The target was a bacterial AMP-binding enzyme C-terminal domain-containing protein.

Target sequence: MITGRNKDIIIRGGENISAKEVEELIGSHPKVDQVAVVGMPDPILGERVCAFLKPRGNETITFEEIISFLKEKKTSVLYLPERIEIIDEIPLTNVGKVDKKRLKQWIAEKLIQEGKMKTDG

Starting nanobody, numbered sequentially along the chain: QVQLQESGGGLVEAGGSLRLSCLGSGLISSLLAVGWFRQAPGKEREFVASIDMREGRTNYADSVKGRFTISRDNAKNTVYLQMSSLKPEDTAVYYCAGSRRSRGAVWGQGTQVTVSS

Structure prediction before any mutation:
Amino acid sequence: MITGRNKDIIIRGGENISAKEVEELIGSHPKVDQVAVVGMPDPILGERVCAFLKPRGNETITFEEIISFLKEKKTSVLYLPERIEIIDEIPLTNVGKVDKKRLKQWIAEKLIQEGKMKTDG
Amino acid sequence: QVQLQESGGGLVEAGGSLRLSCLGSGLISSLLAVGWFRQAPGKEREFVASIDMREGRTNYADSVKGRFTISRDNAKNTVYLQMSSLKPEDTAVYYCAGSRRSRGAVWGQGTQVTVSS
Repeated sequence: MITGRNKDIIIRGGENISAKEVEELIGSHPKVDQVAVVGMPDPILGERVCAFLKPRGNETITFEEIISFLKEKKTSVLYLPERIEIIDEIPLTNVGKVDKKRLKQWIAEKLIQEGKMKTDG
Repeated sequence: QVQLQESGGGLVEAGGSLRLSCLGSGLISSLLAVGWFRQAPGKEREFVASIDMREGRTNYADSVKGRFTISRDNAKNTVYLQMSSLKPEDTAVYYCAGSRRSRGAVWGQGTQVTVSS
């Protein structure tokens, strides 16, 4: 039974989503070097799926590219990320593991700033 | 550019039923999710129900589970909240809101529901 954040679960609209399963799917994309998936806050769904991507070399990755790739693999809609963020380095904890707490904080702050700036429709 | 407008509120006897509508000015199906929230005087706004616009999956607050049903009709560009077995404590202004991929939620202006004892 999966019971908490330590099991890397995103709760989206009451549904449990395995971040590791989403990472495995996105990580199979030929342009993706590293991926980390976290929940980002949403006022209606509770959480939504955000994927942080480190591209291979000088590759350029778009949101639409990732979604098309996952749909081609017949991925469940629930496992499609709702946002990607391109990042040069995935942050690590002092013990060398992916620092998902830092990633969660970063996206939550960015969403707040976007709400203040009204920069997307 | 979706804007939301609630309708269907009013005065109803305890035990009665009412259906709220949330009409979109743009395609409501372009939202990731639509939810209903309510705010009684002097209280904070609380979640009531949501529907995932991609899959149709629903979620409910415990206080309304079994009495309220959220549904959608994409052809009419509308999300509904069917309320049954209404209680005086359901009295509130009801708001619909939609999640967008970027920017915050879009909110309607609200519709008053008053349940008389």

All structures and binding outcomes described here were computed, not measured.

D52Q/R54L/S99A changed CDR2 and CDR3 of the starting design, which had no reliable pose and so no assignable contacts. Predicted binding was impaired. The variant also lacked a reliable pose, leaving no structural explanation.

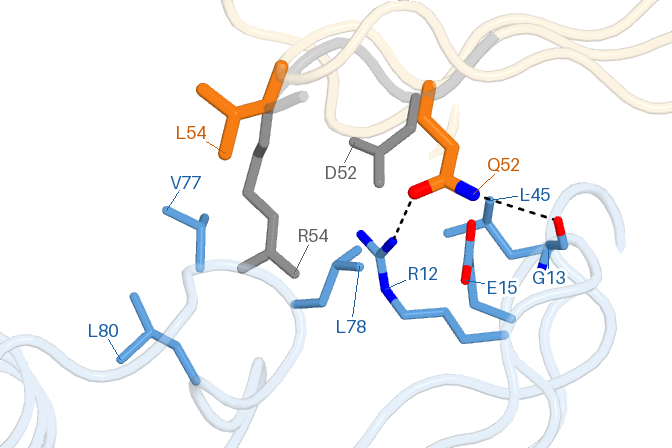
Binder substitutions R54L and D52Q near target R12, G13, E15, L45 and V77, with old side chains gray, new ones orange and target residues blue. The close-ups each come from a single predicted structure, whose polar contacts are dashed; the discussion ignores those that don't recur across predictions.

D52Q/G56D/S102N altered the same loops of the starting design. The model suggested a more potent binder, and it became the incumbent. In the pose that emerged, binder Q52 hydrogen-bonded to the backbone of target G13 and lay against target G13 and L45. Binder N102 paired backbone to backbone with target E82, while binder D56 made no lasting contact. Both loops seemed anchored, though no single substitution could be credited.

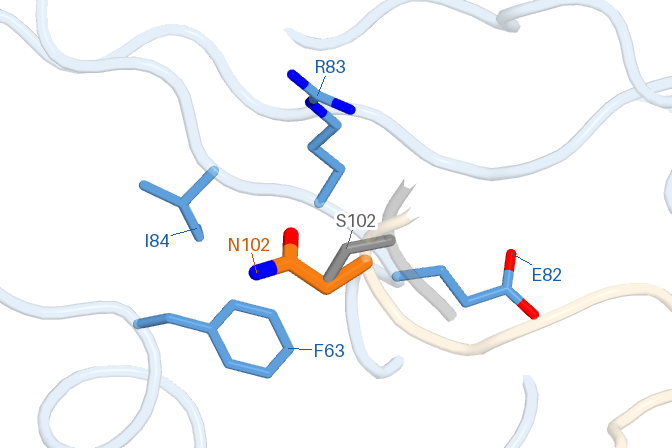
S102N near target F63, E82, R83 and I84, with the old binder overlaid on the new pose.

S99A removed a CDR3 hydroxyl from a residue that hydrogen-bonded to target D42. The predicted result was a loss relative to the incumbent. The pose became unreliable, suggesting that this small polar contact helped hold the loop in place.

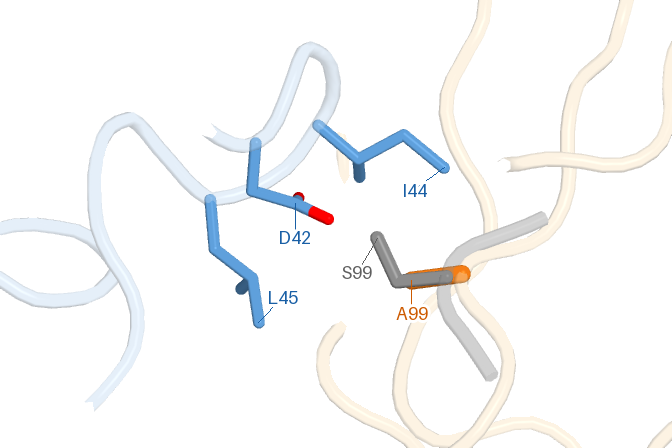
S99A near target D42, I44 and L45.

R100Q replaced a CDR3 arginine whose backbone hydrogen-bonded to target R48. Interaction with the target was predicted to be favoured, and the substitution was kept. The backbone bond persisted, so the contacts did not explain the gain. Shedding a positive charge near a target arginine may have helped.

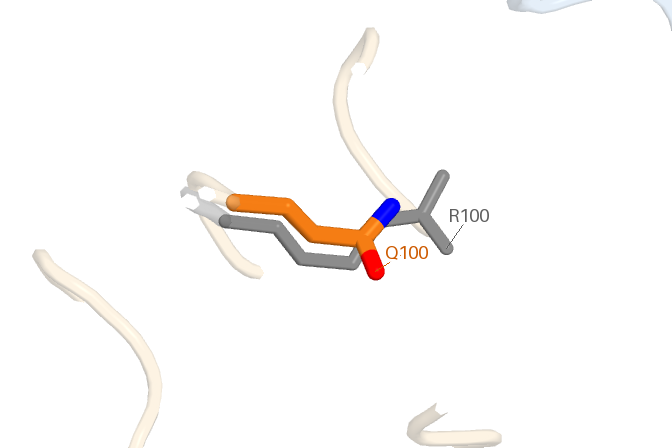
R100Q, with no target residue close enough to be drawn.

R101W/G104P changed two CDR3 residues: R101 had rested on target F63, and G104 had grazed target L111 and E114. The variant was expected to bind more strongly and became the incumbent. Binder W101 covered target F63, L80 and E82, and binder P104 settled against target L111 and E114. Binder N102 gained contact with target F63 and a hydrogen bond to the backbone of target I84. The broad indole probably buried more nonpolar surface, and proline may have stiffened the loop, but their effects were not separated.

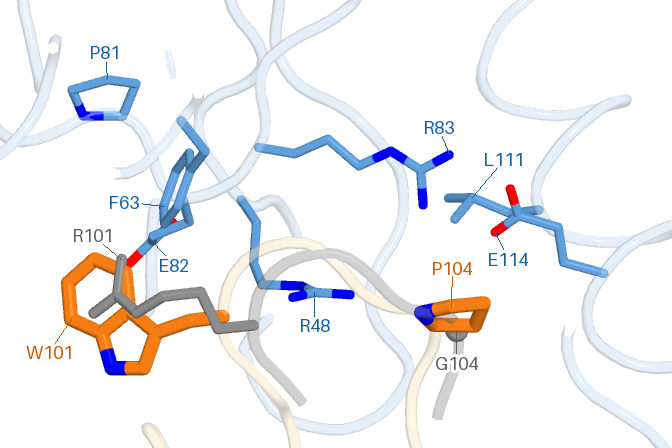
R101W and G104P near target F63, P81, E82, L111 and E114.

S50G/R54L/P104L replaced binder S50, which brushed target I44; binder R54, which lay on target V77 near the like-charged target R12; and the new proline against target L111 and E114. The computed verdict was a greatly impaired binder. Binder G50 made no steady contact and L54 stayed on target V77, while binder L104 left target L111 for E114 and K118. Losing proline's rigidity and adding a flexible glycine may both have been costly.

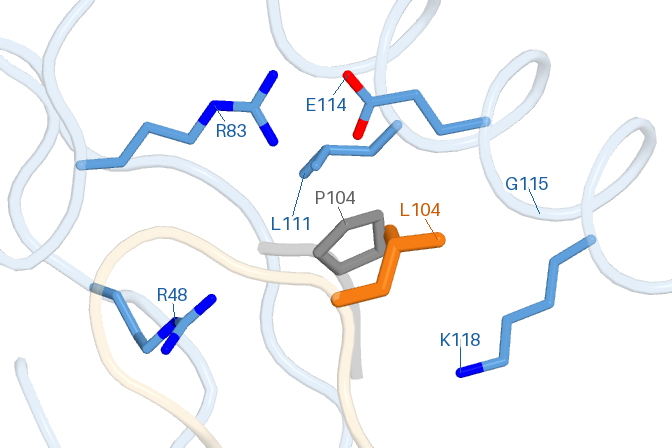
P104L near target L111, E114, G115 and K118.

L32R/G35N altered CDR1, where L32 lay against target E82 and G35 just reached target I44. Predicted binding was severely impaired. No dependable pose remained. Arginine might have paired with target E82, but target R12 and R48 were also nearby and could have repelled it. Asparagine may have crowded the space left by glycine.

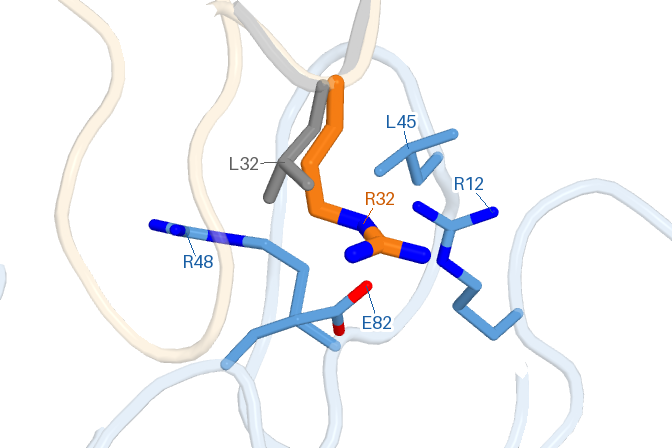
L32R near target R12, L45, R48 and E82, overlaid on the earlier design's pose.

L32I/R54L/R57K again changed binder L32, on target E82, and binder R54, on target V77. It also replaced binder R57, which hydrogen-bonded to the backbone of target G13 and formed a salt bridge with target E15. The model rated it about as potent as the incumbent, which stayed. Binder K57 kept both interactions, L54 still met target V77, and binder I32 and S99 gained contact with target R48. Binder Q52 lost its bond to target G13, so small gains and losses may have cancelled.

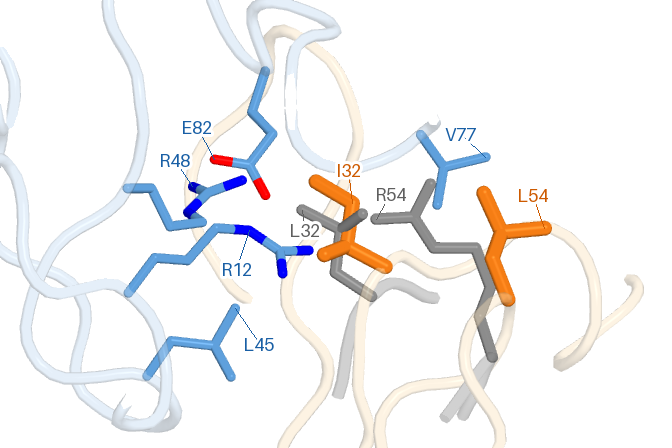
L32I and R54L near target R12, L45, R48, V77 and E82.

Q52D/S99G replaced the binder's hydrogen-bonding partners for target G13 and D42, the first of which also touched target L45. The predicted result was a large loss. The pose could no longer be trusted. Aspartate is shorter and lacks glutamine's amide donor, while glycine removed the hydroxyl already implicated by S99A, so either could have contributed.

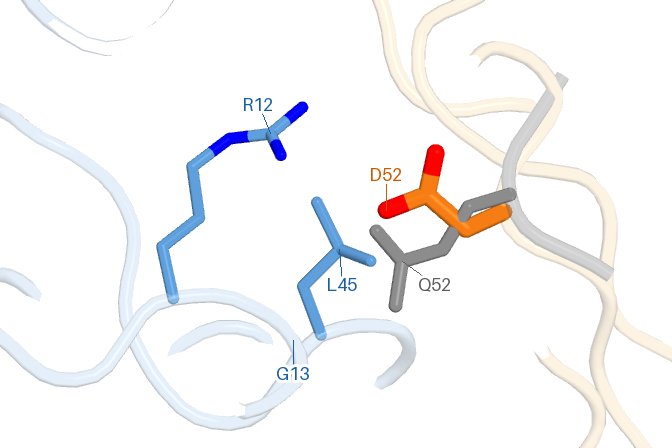
Q52D near target R12, G13 and L45.

S50P/R57I/G98R changed two small binder residues at the edge of target I44, along with the arginine that engaged target G13 and E15. Interaction was predicted to be strongly disfavoured. There was no credible pose to inspect. Isoleucine could not form the salt bridge, proline may have distorted its strand, and arginine may have been too large at position 98.

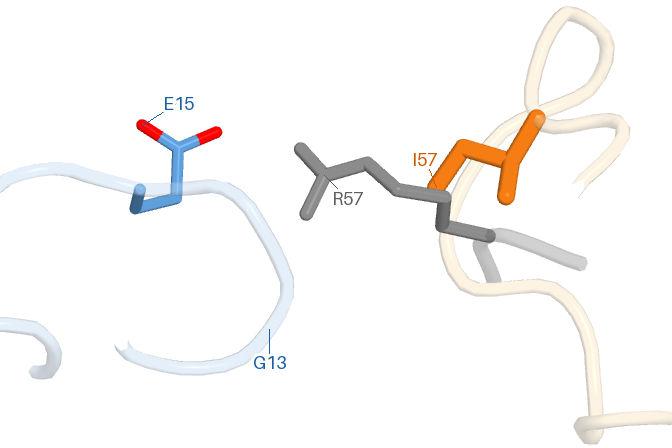
R57I near target G13 and E15, overlaid on the earlier design's pose.

L32F/G35H put rings in place of the binder leucine against target E82 and the glycine skimming target I44. Binding was expected to be much weaker than the incumbent's. Again the model found no convincing pose. Together with L32R/G35N, this hinted that CDR1 had little spare room, without showing which position mattered more.

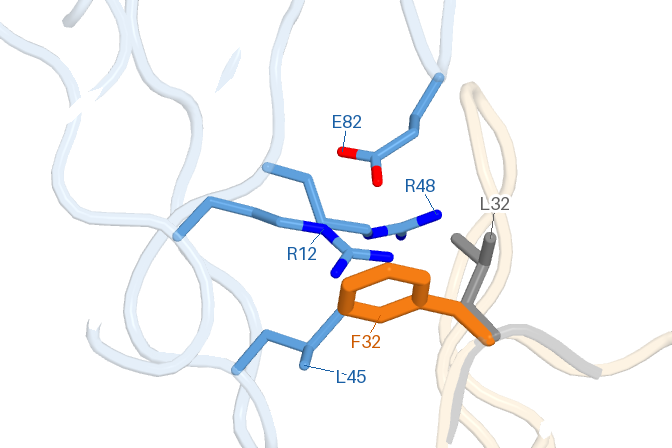
L32F near target R12, L45, R48 and E82, overlaid on the earlier design's pose.

L32I/E55D/A105T replaced binder L32, on target E82; binder E55, salt-bridged to target R12; and binder A105, on target P43. The computed verdict was an improved binder, and it became the incumbent. Binder I32 and S99 again reached target R48, binder R54 gained a salt bridge with target E15, and binder R57 lay closer against that glutamate. These gains apparently outweighed several costs: binder D55 gave up the bridge and sat near the like-charged target E15, and binder T105 made only glancing contacts. Binder R103 also lost a backbone bond to target R48, and binder P104 lost touch with target L111.

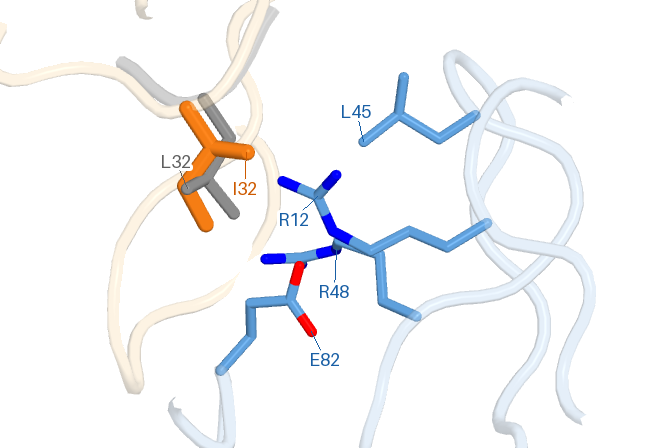
L32I near target R12, L45, R48 and E82.

I32F/S50F/R54N changed binder I32, against target R48 and E82; binder S50, beside target I44; and binder R54, which bridged to target E15 and lay on target V77 and L78. Predicted binding fell sharply. Binder F32 shifted to target R12 and L45, F50 pressed on target G13, I44 and L45, and N54 kept only target V77. Binder Q52 lost its hydrogen bonds to target R12 and G13 and its contact with target L45, suggesting that the added rings had displaced a useful polar anchor.

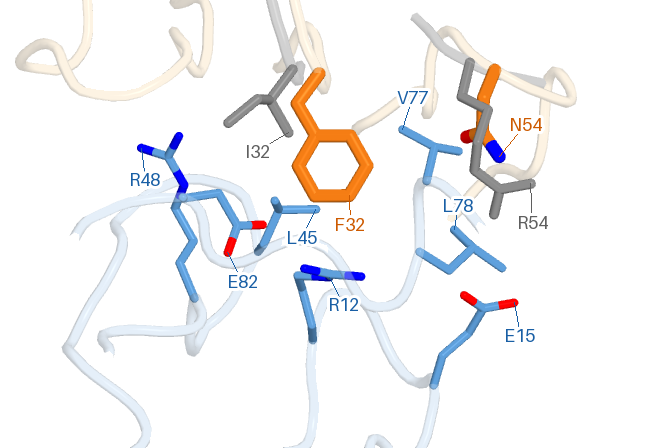
I32F and R54N near target R12, E15, L45, R48, V77, L78 and E82.

I32V/S99V/N102Q altered binder I32 and S99, which both met target R48 and engaged target E82 and D42, respectively. It also lengthened binder N102, which touched target F63 and bonded to the backbone of target E82 and I84. The model suggested a less potent binder. Binder Q102 preserved those contacts and added target R83, but V32 made only faint contacts, and V99 traded the bond to target D42 for contact with target I44. The smaller side chain at 32 and the missing hydroxyl at 99 were the likelier causes.

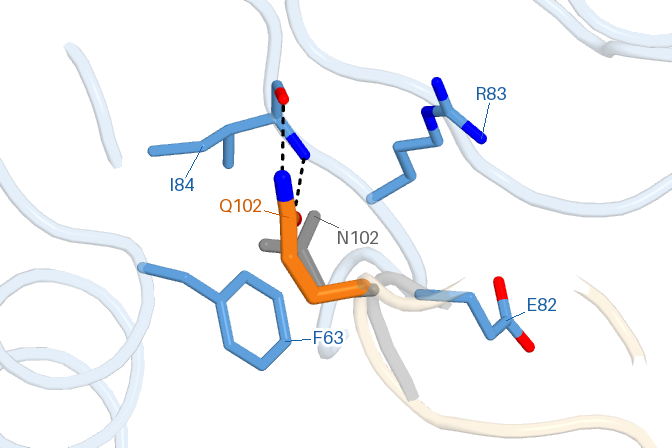
N102Q near target F63, E82, R83 and I84.

R57K/S99A/W101R changed the binder residues that engaged target G13 and E15, target D42 and R48, and target F63, L80 and E82, respectively. The predicted result was a large loss. Binder K57 kept the salt bridge but not the bond to target G13, A99 could not bond to target D42, and R101 retained only target F63. Weakening several anchors at once probably explained the drop.

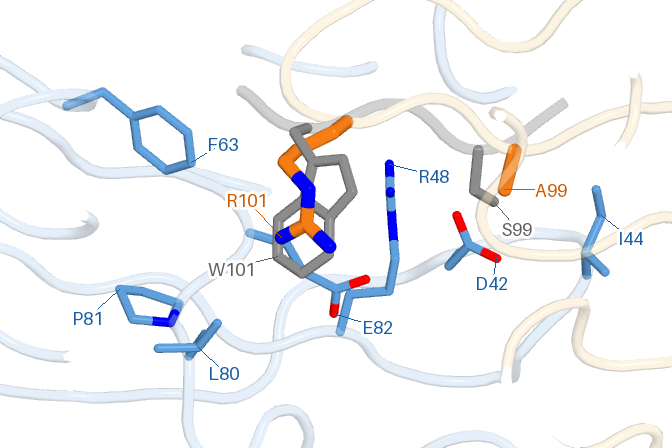
W101R and S99A near target D42, R48, F63, L80 and E82.

I32F/R57K/R103L replaced binder I32, against target R48 and E82; binder R57, engaging target G13 and E15; and binder R103, which scarcely reached target R48. Interaction was predicted to be strongly disfavoured. Binder F32 lost target R48, K57 lost target E15, and Q52 lost its bond to target R12, while L103 remained peripheral. Since K57 had appeared in a variant on par with its incumbent and F32 only in large losses, the ring was the stronger suspect, though it was never tested alone.

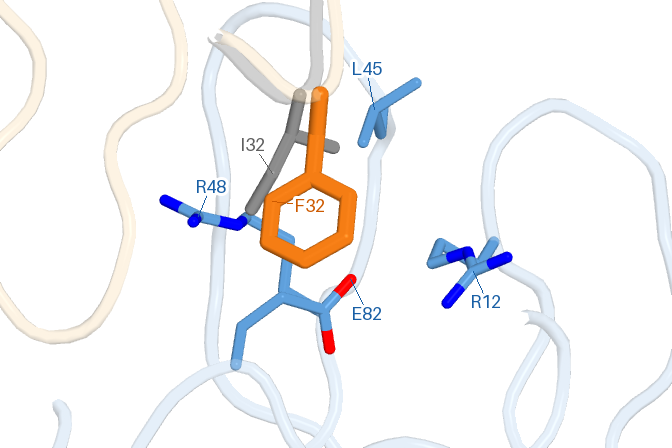
I32F near target R12, L45, R48 and E82.

The best design overall carried L32I/D52Q/E55D/G56D/R100Q/R101W/S102N/G104P/A105T. It had a confidently modelled interface and was predicted to bind far better than the start.

Final sequence: QVQLQESGGGLVEAGGSLRLSCLGSGLISSLIAVGWFRQAPGKEREFVASIQMRDDRTNYADSVKGRFTISRDNAKNTVYLQMSSLKPEDTAVYYCAGSQWNRPTVWGQGTQVTVSS

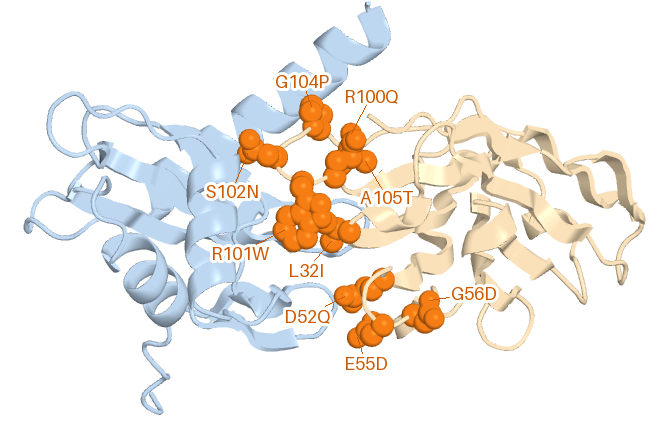
The final complex, with the target pale blue, the binder pale orange and side chains that differ from the start as orange spheres.

The predictions favoured a binder that combined polar anchors with closely fitted nonpolar contacts. In CDR3, they favoured serine at 99 to bond with target D42, neutral glutamine at 100 with its backbone bonded to target R48, and tryptophan at 101 over target F63, L80 and E82. Asparagine at 102 engaged the backbone of target E82 and I84, and proline at 104 rested on target E114. Only the preferences at 99 and 100 came from single substitutions.

In CDR2, they favoured glutamine at 52 for target R12, G13 and L45, and arginines at 54 and 57 around target E15, although leucine and lysine there were tolerated in one combination. A medium aliphatic side chain at binder position 32 suited target R48 and E82, while binder A33, F37 and W107 covered the target's P43, I44 and L45. The predictions argued against removing the hydroxyl at binder position 99, placing an aromatic residue or arginine at 32, and enlarging the small binder residues at 35, 50 and 98 beside target I44.